Biochemist: How does the starting antibody Fv sit on its target, a BON domain-containing protein from Pirellulaceae?

The target is: MIDTLEPQSSMQARNRLHESPITELRDLEIVEDGECLCISGRVRSFYHKQLAQETVRQTAPGWTVVNRVAVD

The starting design is: VH: EVQLQESGPGLVKPSETLSLTCTVSGDSISTAGLNWIRQPPGRALEWMGYIDSEGNTAYSLSLRSRITISRDTSKNQYSLRLSSVTAADTAMYYCALVRLPPPIKEYWGQGTTVTVSS VL: DIVLTQSPSSLSASVGDRVTITCRASESISYKGTNFLHWFQQKPGKAPKLLIYLASRLASGVPSRFSGSGSGTDFTLTISSLQPEDFATYYCQQALDDPLTFGQGTKLEIK

A model of the two together, with the target as the first chain:
């Protein structure tokens, strides 16, 4: 059993989403996939999908951010 | 500072296609998403559709059969095409995007007027 | 679609007055304790400008005389001491569900 430390940017992005005052963002997930941070989950509008991407982008400079959030 | 500028023909004939461009400066659109919003004269704002950083689109139900939103990251531009226009499509057309950090900022272009007339 | 109805449709007021504009949604736009209602100011010939987001949070660069309140279906924009530059049309917008929708607007004229 070995704990794997996540990159600081990935952990910060996940924490920023979880602590967001925007409730639609709190249940989203960050998955590291190679050189990309992938956002996944579901929101109710494209406004929130856009905000999720901006939240992650600000905490992960230098990463490619992939937004796979579904809009219901 | 991020700036958006709409451009395109101001007059379009009925049944033709309305074609607009939104040029973004001060940031790359490769990681951005953008909304197109219109406002008929003296009326409320109407959301038309969205394109995300991967090129996925969503459109308002009333426009879905006639609208295409696209982007060209090499030119840092977004495009709007609305086919089969009528006088009801006469409006001011805006592009707009949201940026963080808090407080939330929304960046809007100055708008471009399109008149649909014979 | 969520319909937003603003009141009044227009009003006139003097510099220094306290002004209140309301927005009522056709269904609740509160979700998990957050109110998805924004307020915009639009001056003639200009794009809308965000004033208040999530019902009560002040947008960047907006004077503190602007404030917002409300929850559920009923929301209020308040200007505590009206200034000459505040004449404009004000719109509410819901950001909970697509399509995003706007109120019909409230025109504020300064005497």
């Amino acid at each position: 059993m070995i704990d794997t430390l996540e990159p600081q940017s990935s952990m910060q992005a996940r924490n920023r989403l979880h602590e967001s005052p925007i409730t639609e963002l709190r249940d989203l997930e960050i998955v590291e996939d190679g050189e990309c941070l992938c956002i996944s989950g579901r929101v109710r509008s494209f406004y929130h999908k856009q905000l999720a991407q901006e939240t992650v982008r600000q905490t992960a400079p230098g990463w490619t951010v992939v937004n796979r959030v579904a809009v219901d | 500072e991020v700036q958006l500028q709409e451009s395109g023909p101001g007059l379009v004939k009925p049944s033709e296609t309305l074609s607009l461009t939104c040029t973004v400066s001060g940031d790359s659109i490769s990681t951005a998403g953008l909304n197109w919003i219109r406002q008929p004269p003296g009326r409320a704002l109407e959301w038309m559709g969205y394109i995300d950083s991967e090129g996925n689109t969503a459109y308002s139900l009333s426009l879905r059969s006639r609208i295409t939103i696209s982007r060209d990251t090499s030119k840092n531009q977004y495009s709007l095409r609305l086919s089969s226009v009528t006088a009801a499509d006469t409006a001011m057309y805006y592009c707009a995007l949201v940026r963080l950090p808090p407080p939330i900022k929304e960046y809007w272009g100055q708008g471009t007027t399109v008149t649909v007339s014979s | 679609d969520i319909v937003l109805t603003q009141s009044p449709s227009s009003l006139s007021a003097s510099v220094g007055d306290r002004v209140t504009i309301t927005c009522r949604a056709s269904e609740s736009i509160s979700y998990k304790g957050t109110n998805f209602l924004h307020w915009f100011q639009q001056k003639p010939g200009k794009a809308p400008k965000l004033l208040i987001y999530l019902a009560s949070r002040l947008a960047s660069g907006v004077p503190s005389r602007f404030s917002g309140s409300g929850s559920g279906t009923d929301f209020t924009l308040t200007i505590s001491s009206l200034q000459p530059e505040d004449f404009a049309t004000y719109y509410c917008q819901q950001a909970l569900d697509d399509p995003l929708t706007f109120g019909q607007g409230t025109k504020l004229e300064i005497k």

Structural biologist: It has no reliably modelled pose. Every structure and binding outcome here is a computer prediction, not a measurement. H: and L: mark the binder's heavy and light chains, numbered sequentially, and target residues have no prefix. Each trial is compared with the reference, the best design so far.

Biochemist: Do H:D52E, L:T34K, L:H38Y and L:L96V together impair binding?

Structural biologist: Yes, predicted binding is impaired. The mutations lengthen an acid, add a positive charge, enlarge a ring and shorten a hydrophobic side chain. Neither design docks convincingly, so contacts cannot explain the decline.

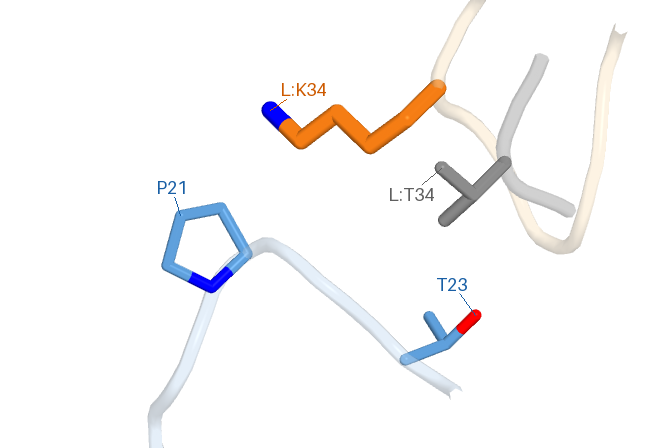
L:T34K is shown with the old side chain gray, the new one orange, and target Pro21 and Thr23 blue. Dashes in these pictures mark polar contacts in a single prediction; the description keeps to bonds found in a majority of the models.

Biochemist: Do H:D52N, H:L97N, H:R99P and L:L96S leave binding unchanged?

Structural biologist: Yes, it is predicted to be about the same. Removing two charges and swapping two leucines for polar residues leaves the pose unresolved.

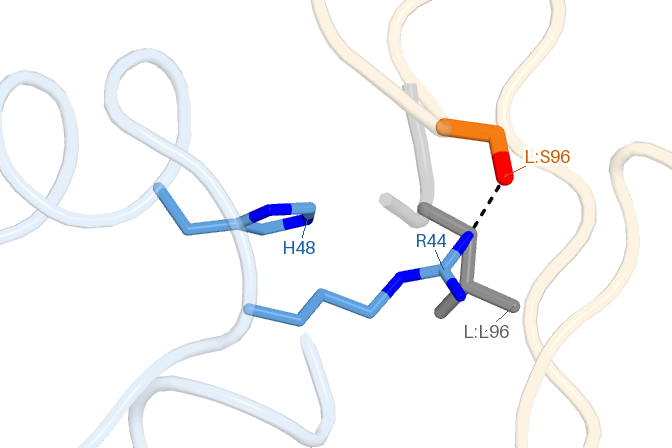
L:L96S is shown with target Arg44 and His48.

Biochemist: Is binding worse or better with H:R99H and L:L96E?

Structural biologist: Worse, as modelled. Both CDR3 loops become more negative, but there is still no dependable interface to interpret. The starting design remains the reference.

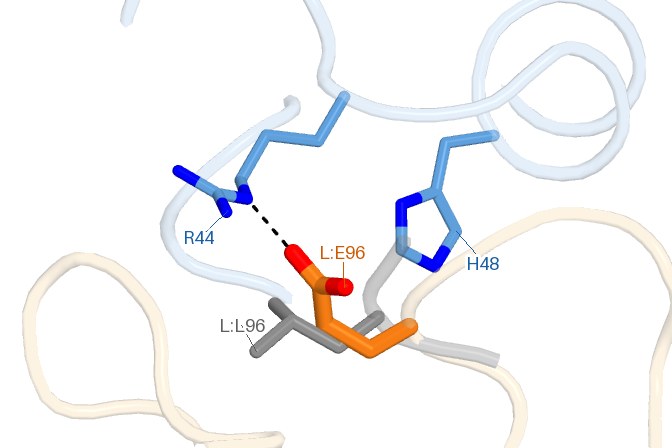
L:L96E is shown with target Arg44 and His48.

Biochemist: Are H:T31N, H:G33L, H:P102L and L:A95P harmful or helpful to the complex?

Structural biologist: Helpful, with a large predicted gain, and this becomes the reference. A clear pose emerges. H:Asn31 hydrogen-bonds to Arg57, makes a backbone hydrogen bond to Gln50 and rests against Glu54. H:Leu33 and L:Pro95 meet Tyr47, the latter also making a backbone bond to His48, while H:Leu102 covers Pro21 and Ile22. The leucines plausibly supply missing hydrophobic surface, though no mutation is tested alone.

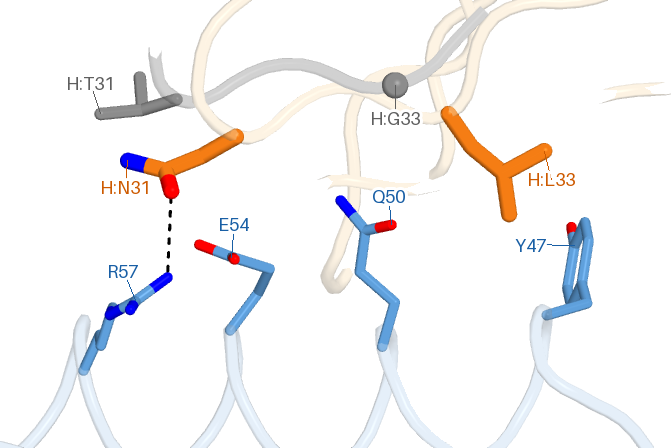
H:T31N and H:G33L are shown with target Tyr47, Gln50, Glu54 and Arg57, the old binder overlaid on the new pose.

Biochemist: Is the binder improved by L:L54A?

Structural biologist: It appears not; predicted binding worsens. L:Leu54 in CDR-L2 lies against Ile22, which alanine hardly reaches. CDR-L1 gains contacts with Thr23, but L:Lys32 leaves Glu24. Ile22 seems to need a nonpolar partner of some length.

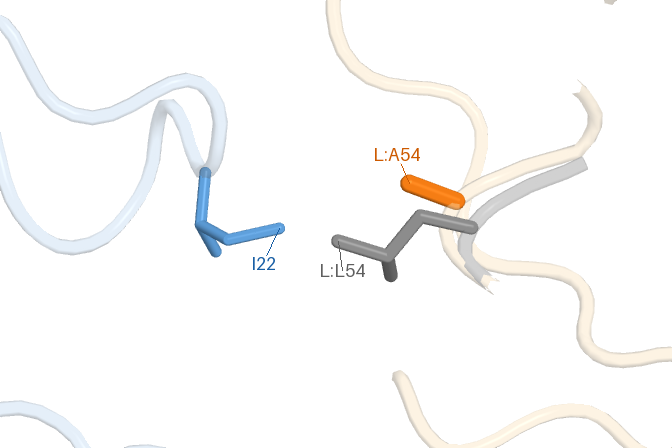
L:L54A is shown with target Ile22.

Biochemist: Does L:Y31Q disrupt association with the target?

Structural biologist: Yes, modelled association weakens. The CDR-L1 tyrosine lies against Glu24 and Arg44, and glutamine trades that for a backbone bond to Thr23. L:Lys32 also loses Glu24, and L:Pro95 its bond to His48, suggesting that the ring helps seat both loops.

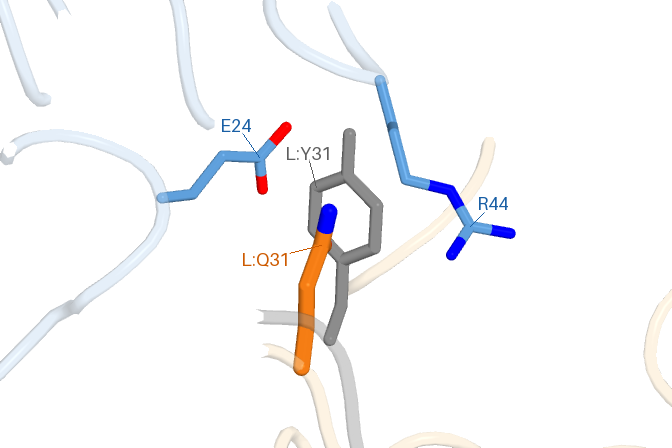
L:Y31Q is shown with target Glu24 and Arg44.

Biochemist: Do H:D52S, H:S53N, H:I104F and L:K32Y impair binding?

Structural biologist: Yes, computed binding is impaired. H:Ser52 stays marginal, H:Asn53 adds a hydrogen bond to Glu54, and H:Phe104 gains packing with Tyr47 and Leu51. However, L:Tyr32 gives up lysine's salt bridge to Asp27, H:Leu100 and L:His38 lose contacts with Tyr47, and H:Leu102 leaves Ile22. Those losses may outweigh the additions.

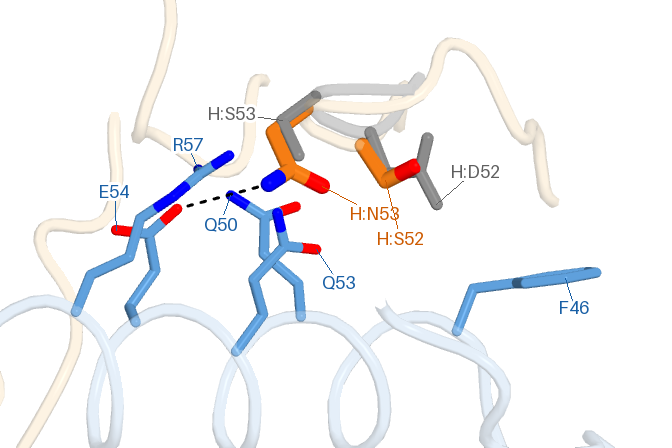
H:S53N and H:D52S are shown with target Phe46, Gln50, Gln53, Glu54 and Arg57.

Biochemist: Does L:P95A leave binding unchanged?

Structural biologist: No, predicted binding goes up, and this reversion joins the reference. Alanine in CDR-L3 keeps the Tyr47 packing and His48 backbone bond, while H:Ser53 gains a hydrogen bond to Gln50. The local contacts don't explain the improvement. Proline is evidently dispensable, which points to the three heavy-chain mutations, as a group, for the earlier gain.

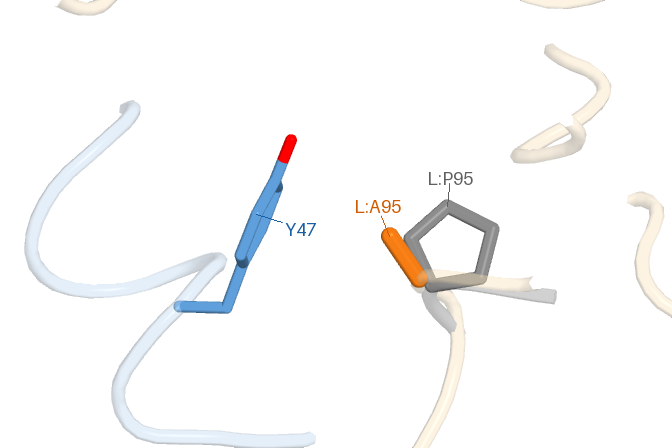
L:P95A is shown with target Tyr47.

Biochemist: Is binding worse or better with H:N31Y and H:Y50S?

Structural biologist: Far worse, by prediction. H:Tyr50 in CDR-H2 nestles against Phe46 and Tyr47 and hydrogen-bonds to the Tyr47 backbone, whereas serine makes no lasting contact. H:Tyr31 leans on Arg57 without asparagine's hydrogen bond to it. Some packing appears elsewhere, but probably too little to replace the aromatic contact. Either mutation could contribute.

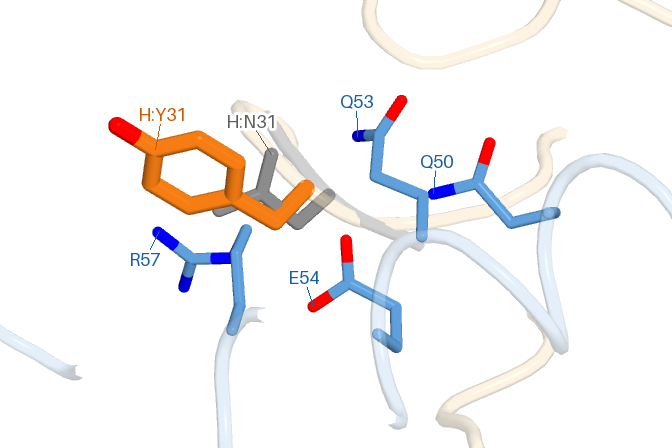
H:N31Y is shown with target Gln50, Gln53, Glu54 and Arg57.

Biochemist: Are H:L33D, L:L96N, L:D97K and L:D98T harmful or helpful?

Structural biologist: Very harmful in the prediction, and the binder no longer has a clear pose. In the reference, H:Leu33 touches Tyr47, L:Leu96 rests on Arg44, and L:Asp97 forms a salt bridge with that arginine. Burying an acid by the ring and facing arginine with lysine are both plausible penalties.

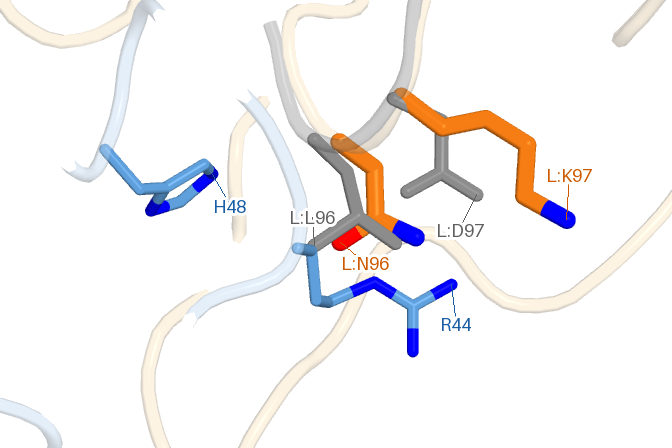
L:L96N and L:D97K are shown with target Arg44 and His48, the variant overlaid on the earlier pose.

Biochemist: Is the binder improved by H:P101T and L:D97S?

Structural biologist: It appears not; expected binding falls sharply. H:Pro101 in CDR-H3 spans Glu54, Thr55 and Gln58 on a target helix, while threonine keeps only Gln58. L:Ser97, short and neutral, loses the Arg44 salt bridge. The two costs cannot be separated.

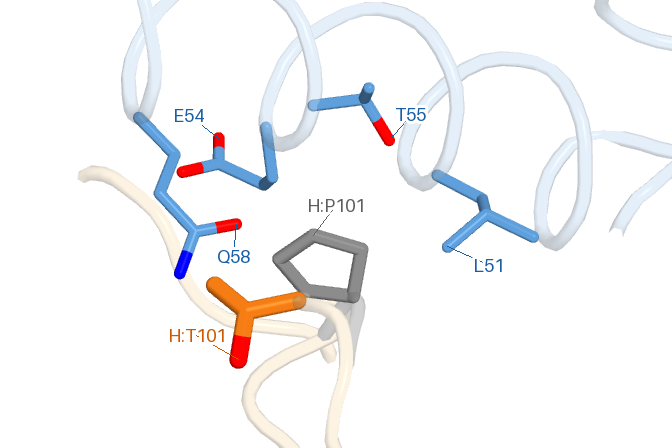
H:P101T is shown with target Leu51, Glu54, Thr55 and Gln58.

Biochemist: Do L:Y31T and L:D98T disrupt association?

Structural biologist: Yes, predicted association is severely disrupted, and the pose becomes uncertain. L:Asp98 only grazes Ser45 and Phe46 in the reference, so I suspect the removal of L:Tyr31 from Glu24 and Arg44. That fits the glutamine result, though both mutations may matter.

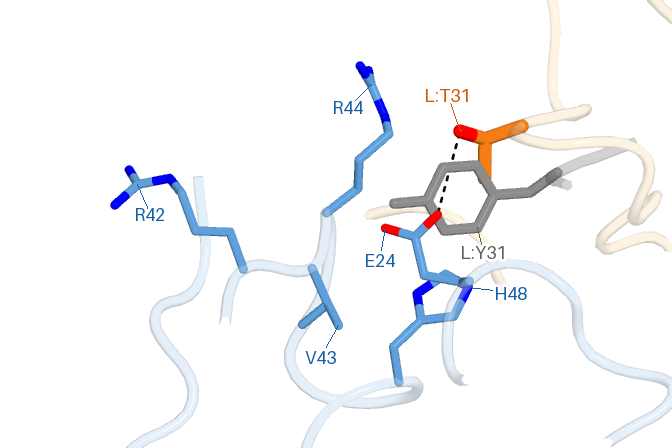
L:Y31T is shown with target Glu24, Arg42, Val43, Arg44 and His48.

Biochemist: Do L:R57K and L:D97E impair binding?

Structural biologist: Yes, modelled binding is greatly impaired, although both charges are preserved. L:Lys57 loses arginine's contact with Pro21. L:Glu97 touches Arg44 without forming the salt bridge, and L:Tyr31 slips off Arg44. Length and shape seem to matter as well as charge.

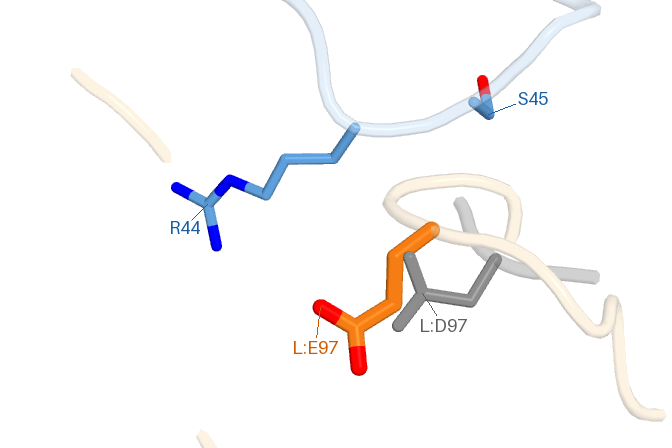
L:D97E is shown with target Arg44 and Ser45.

Biochemist: Do L:Y31L and L:F36I leave binding unchanged?

Structural biologist: No, predicted binding drops steeply. Like glutamine, L:Leu31 exchanges the Glu24 and Arg44 packing for a backbone bond to Thr23. L:Ile36 still meets His48, but L:Ala95 loses its bond there. Hydrophobicity alone apparently cannot stand in for this pair of flat rings.

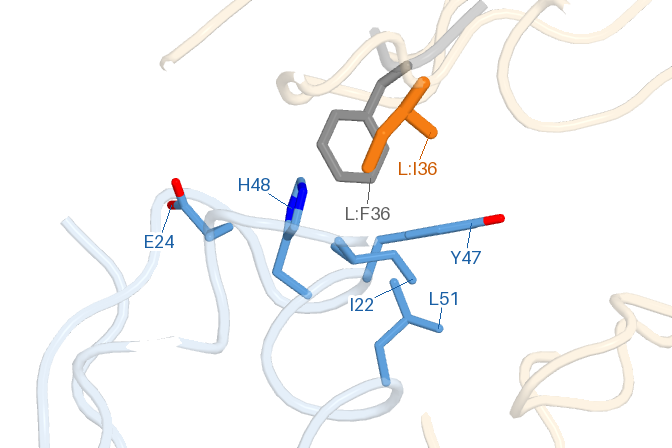
L:F36I is shown with target Ile22, Glu24, Tyr47, His48 and Leu51.

Biochemist: Is binding worse or better with H:N31D and L:R57Y?

Structural biologist: Neither; it is computed to be about the same, so the reference stays. H:Asp31 turns the Arg57 hydrogen bond into a salt bridge but sits near the negative Glu54, so attraction and repulsion may cancel. L:Tyr57 preserves the contact with Pro21.

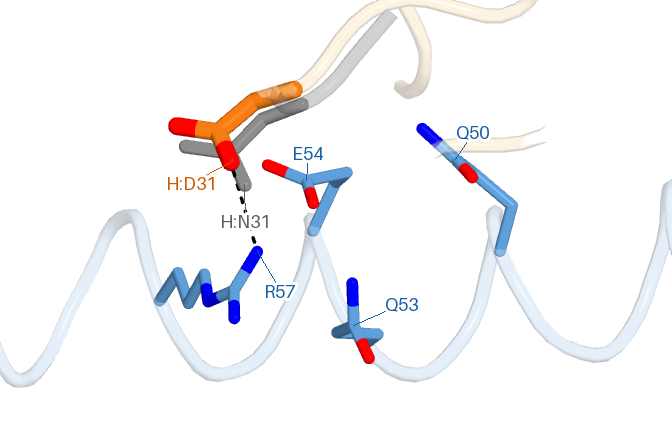
H:N31D is shown with target Gln50, Gln53, Glu54 and Arg57.

Biochemist: Are H:P101A and L:L96V harmful or helpful?

Structural biologist: Helpful, as predicted, and both enter the reference. H:Ala101 gives up Thr55 but still touches Glu54 and Gln58, and both it and H:Leu100 gain backbone bonds to Glu54. Replacing proline frees a backbone NH and may let the loop settle against the helix. L:Val96 keeps leucine's contacts with Arg44 and His48, while H:Asn31 and L:Ala95 lose their backbone bonds. The CDR-H3 change is the likelier cause, but it is not isolated.

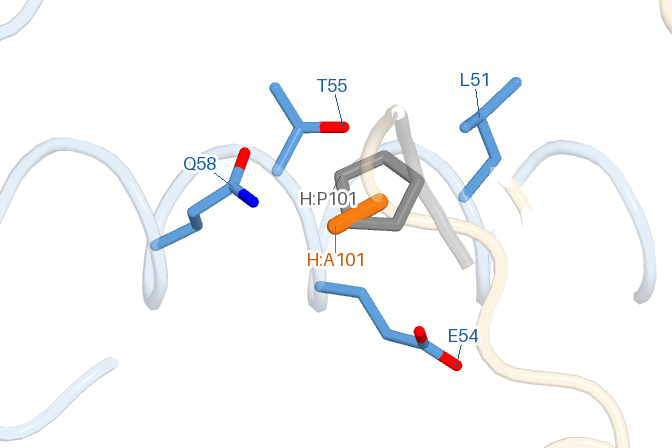
H:P101A is shown with target Leu51, Glu54, Thr55 and Gln58.

Biochemist: Do H:N56D, H:V98L, L:D97T and L:L100F disrupt association?

Structural biologist: Yes, predicted association weakens. H:Asp56 and L:Phe100 retain contact with Phe46 and Tyr47 respectively, and H:Leu98 stays peripheral. L:Thr97 loses the Arg44 salt bridge, and L:His38 its hydrogen bond to Tyr47. New backbone bonds to Gln50 apparently do not compensate.

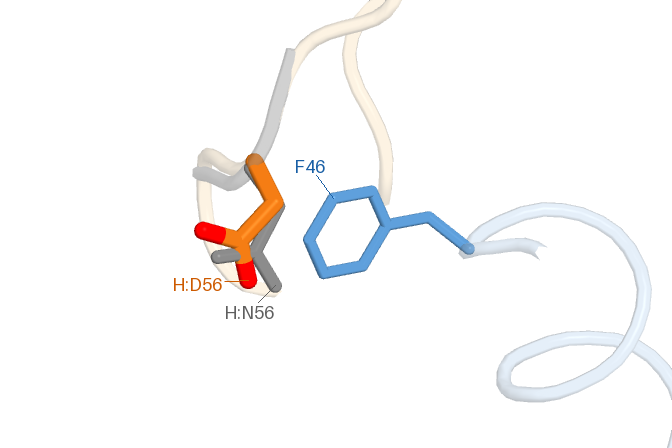
H:N56D is shown with target Phe46.

Biochemist: Which design is best overall?

Structural biologist: The one carrying H:T31N, H:G33L, H:P101A, H:P102L and L:L96V. It has a confidently modelled interface and is predicted to bind far better than the start.

Its sequence is: VH: EVQLQESGPGLVKPSETLSLTCTVSGDSISNALLNWIRQPPGRALEWMGYIDSEGNTAYSLSLRSRITISRDTSKNQYSLRLSSVTAADTAMYYCALVRLALPIKEYWGQGTTVTVSS VL: DIVLTQSPSSLSASVGDRVTITCRASESISYKGTNFLHWFQQKPGKAPKLLIYLASRLASGVPSRFSGSGSGTDFTLTISSLQPEDFATYYCQQAVDDPLTFGQGTKLEIK

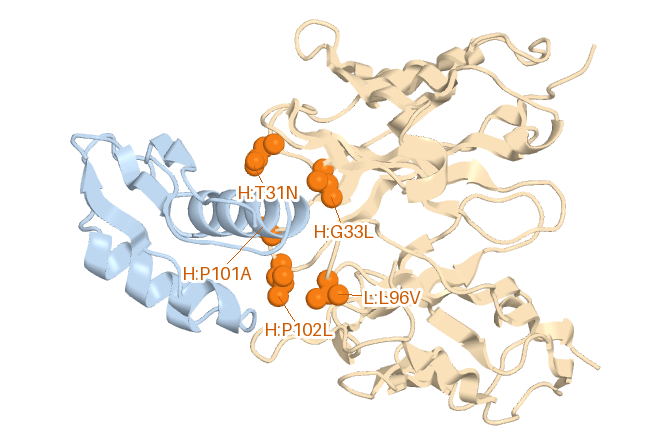
The final complex is shown with the target pale blue, the binder pale orange, and side chains that differ from the start as orange spheres.

Biochemist: What does this target want from a binder?

Structural biologist: The predictions favor a nonpolar enclosure for Tyr47, built from H:Leu33, H:Tyr50, H:Leu100, L:Phe36, L:Ala95 and L:Leu100, with a hydrogen bond from L:His38. Beside it, H:Leu102 and L:Leu54 cover the patch formed by Pro21 and Ile22. The helix from Gln50 to Gln58 suits compact polar side chains at H:31 and H:53, and a CDR-H3 backbone free to hydrogen-bond, as with H:Ala101. Among the charged residues, the favored partners are L:Tyr31 against Glu24 and Arg44, L:Lys32 for Asp27, and L:Asp97 for Arg44.

They argue against trimming L:Leu54 to alanine, removing the L:Tyr31 ring, or placing proline at L:95. Every variant replacing L:Asp97 also fares worse, even with glutamate, as do those shrinking H:Tyr50 or putting an acid at H:33, although those mutations always come with others.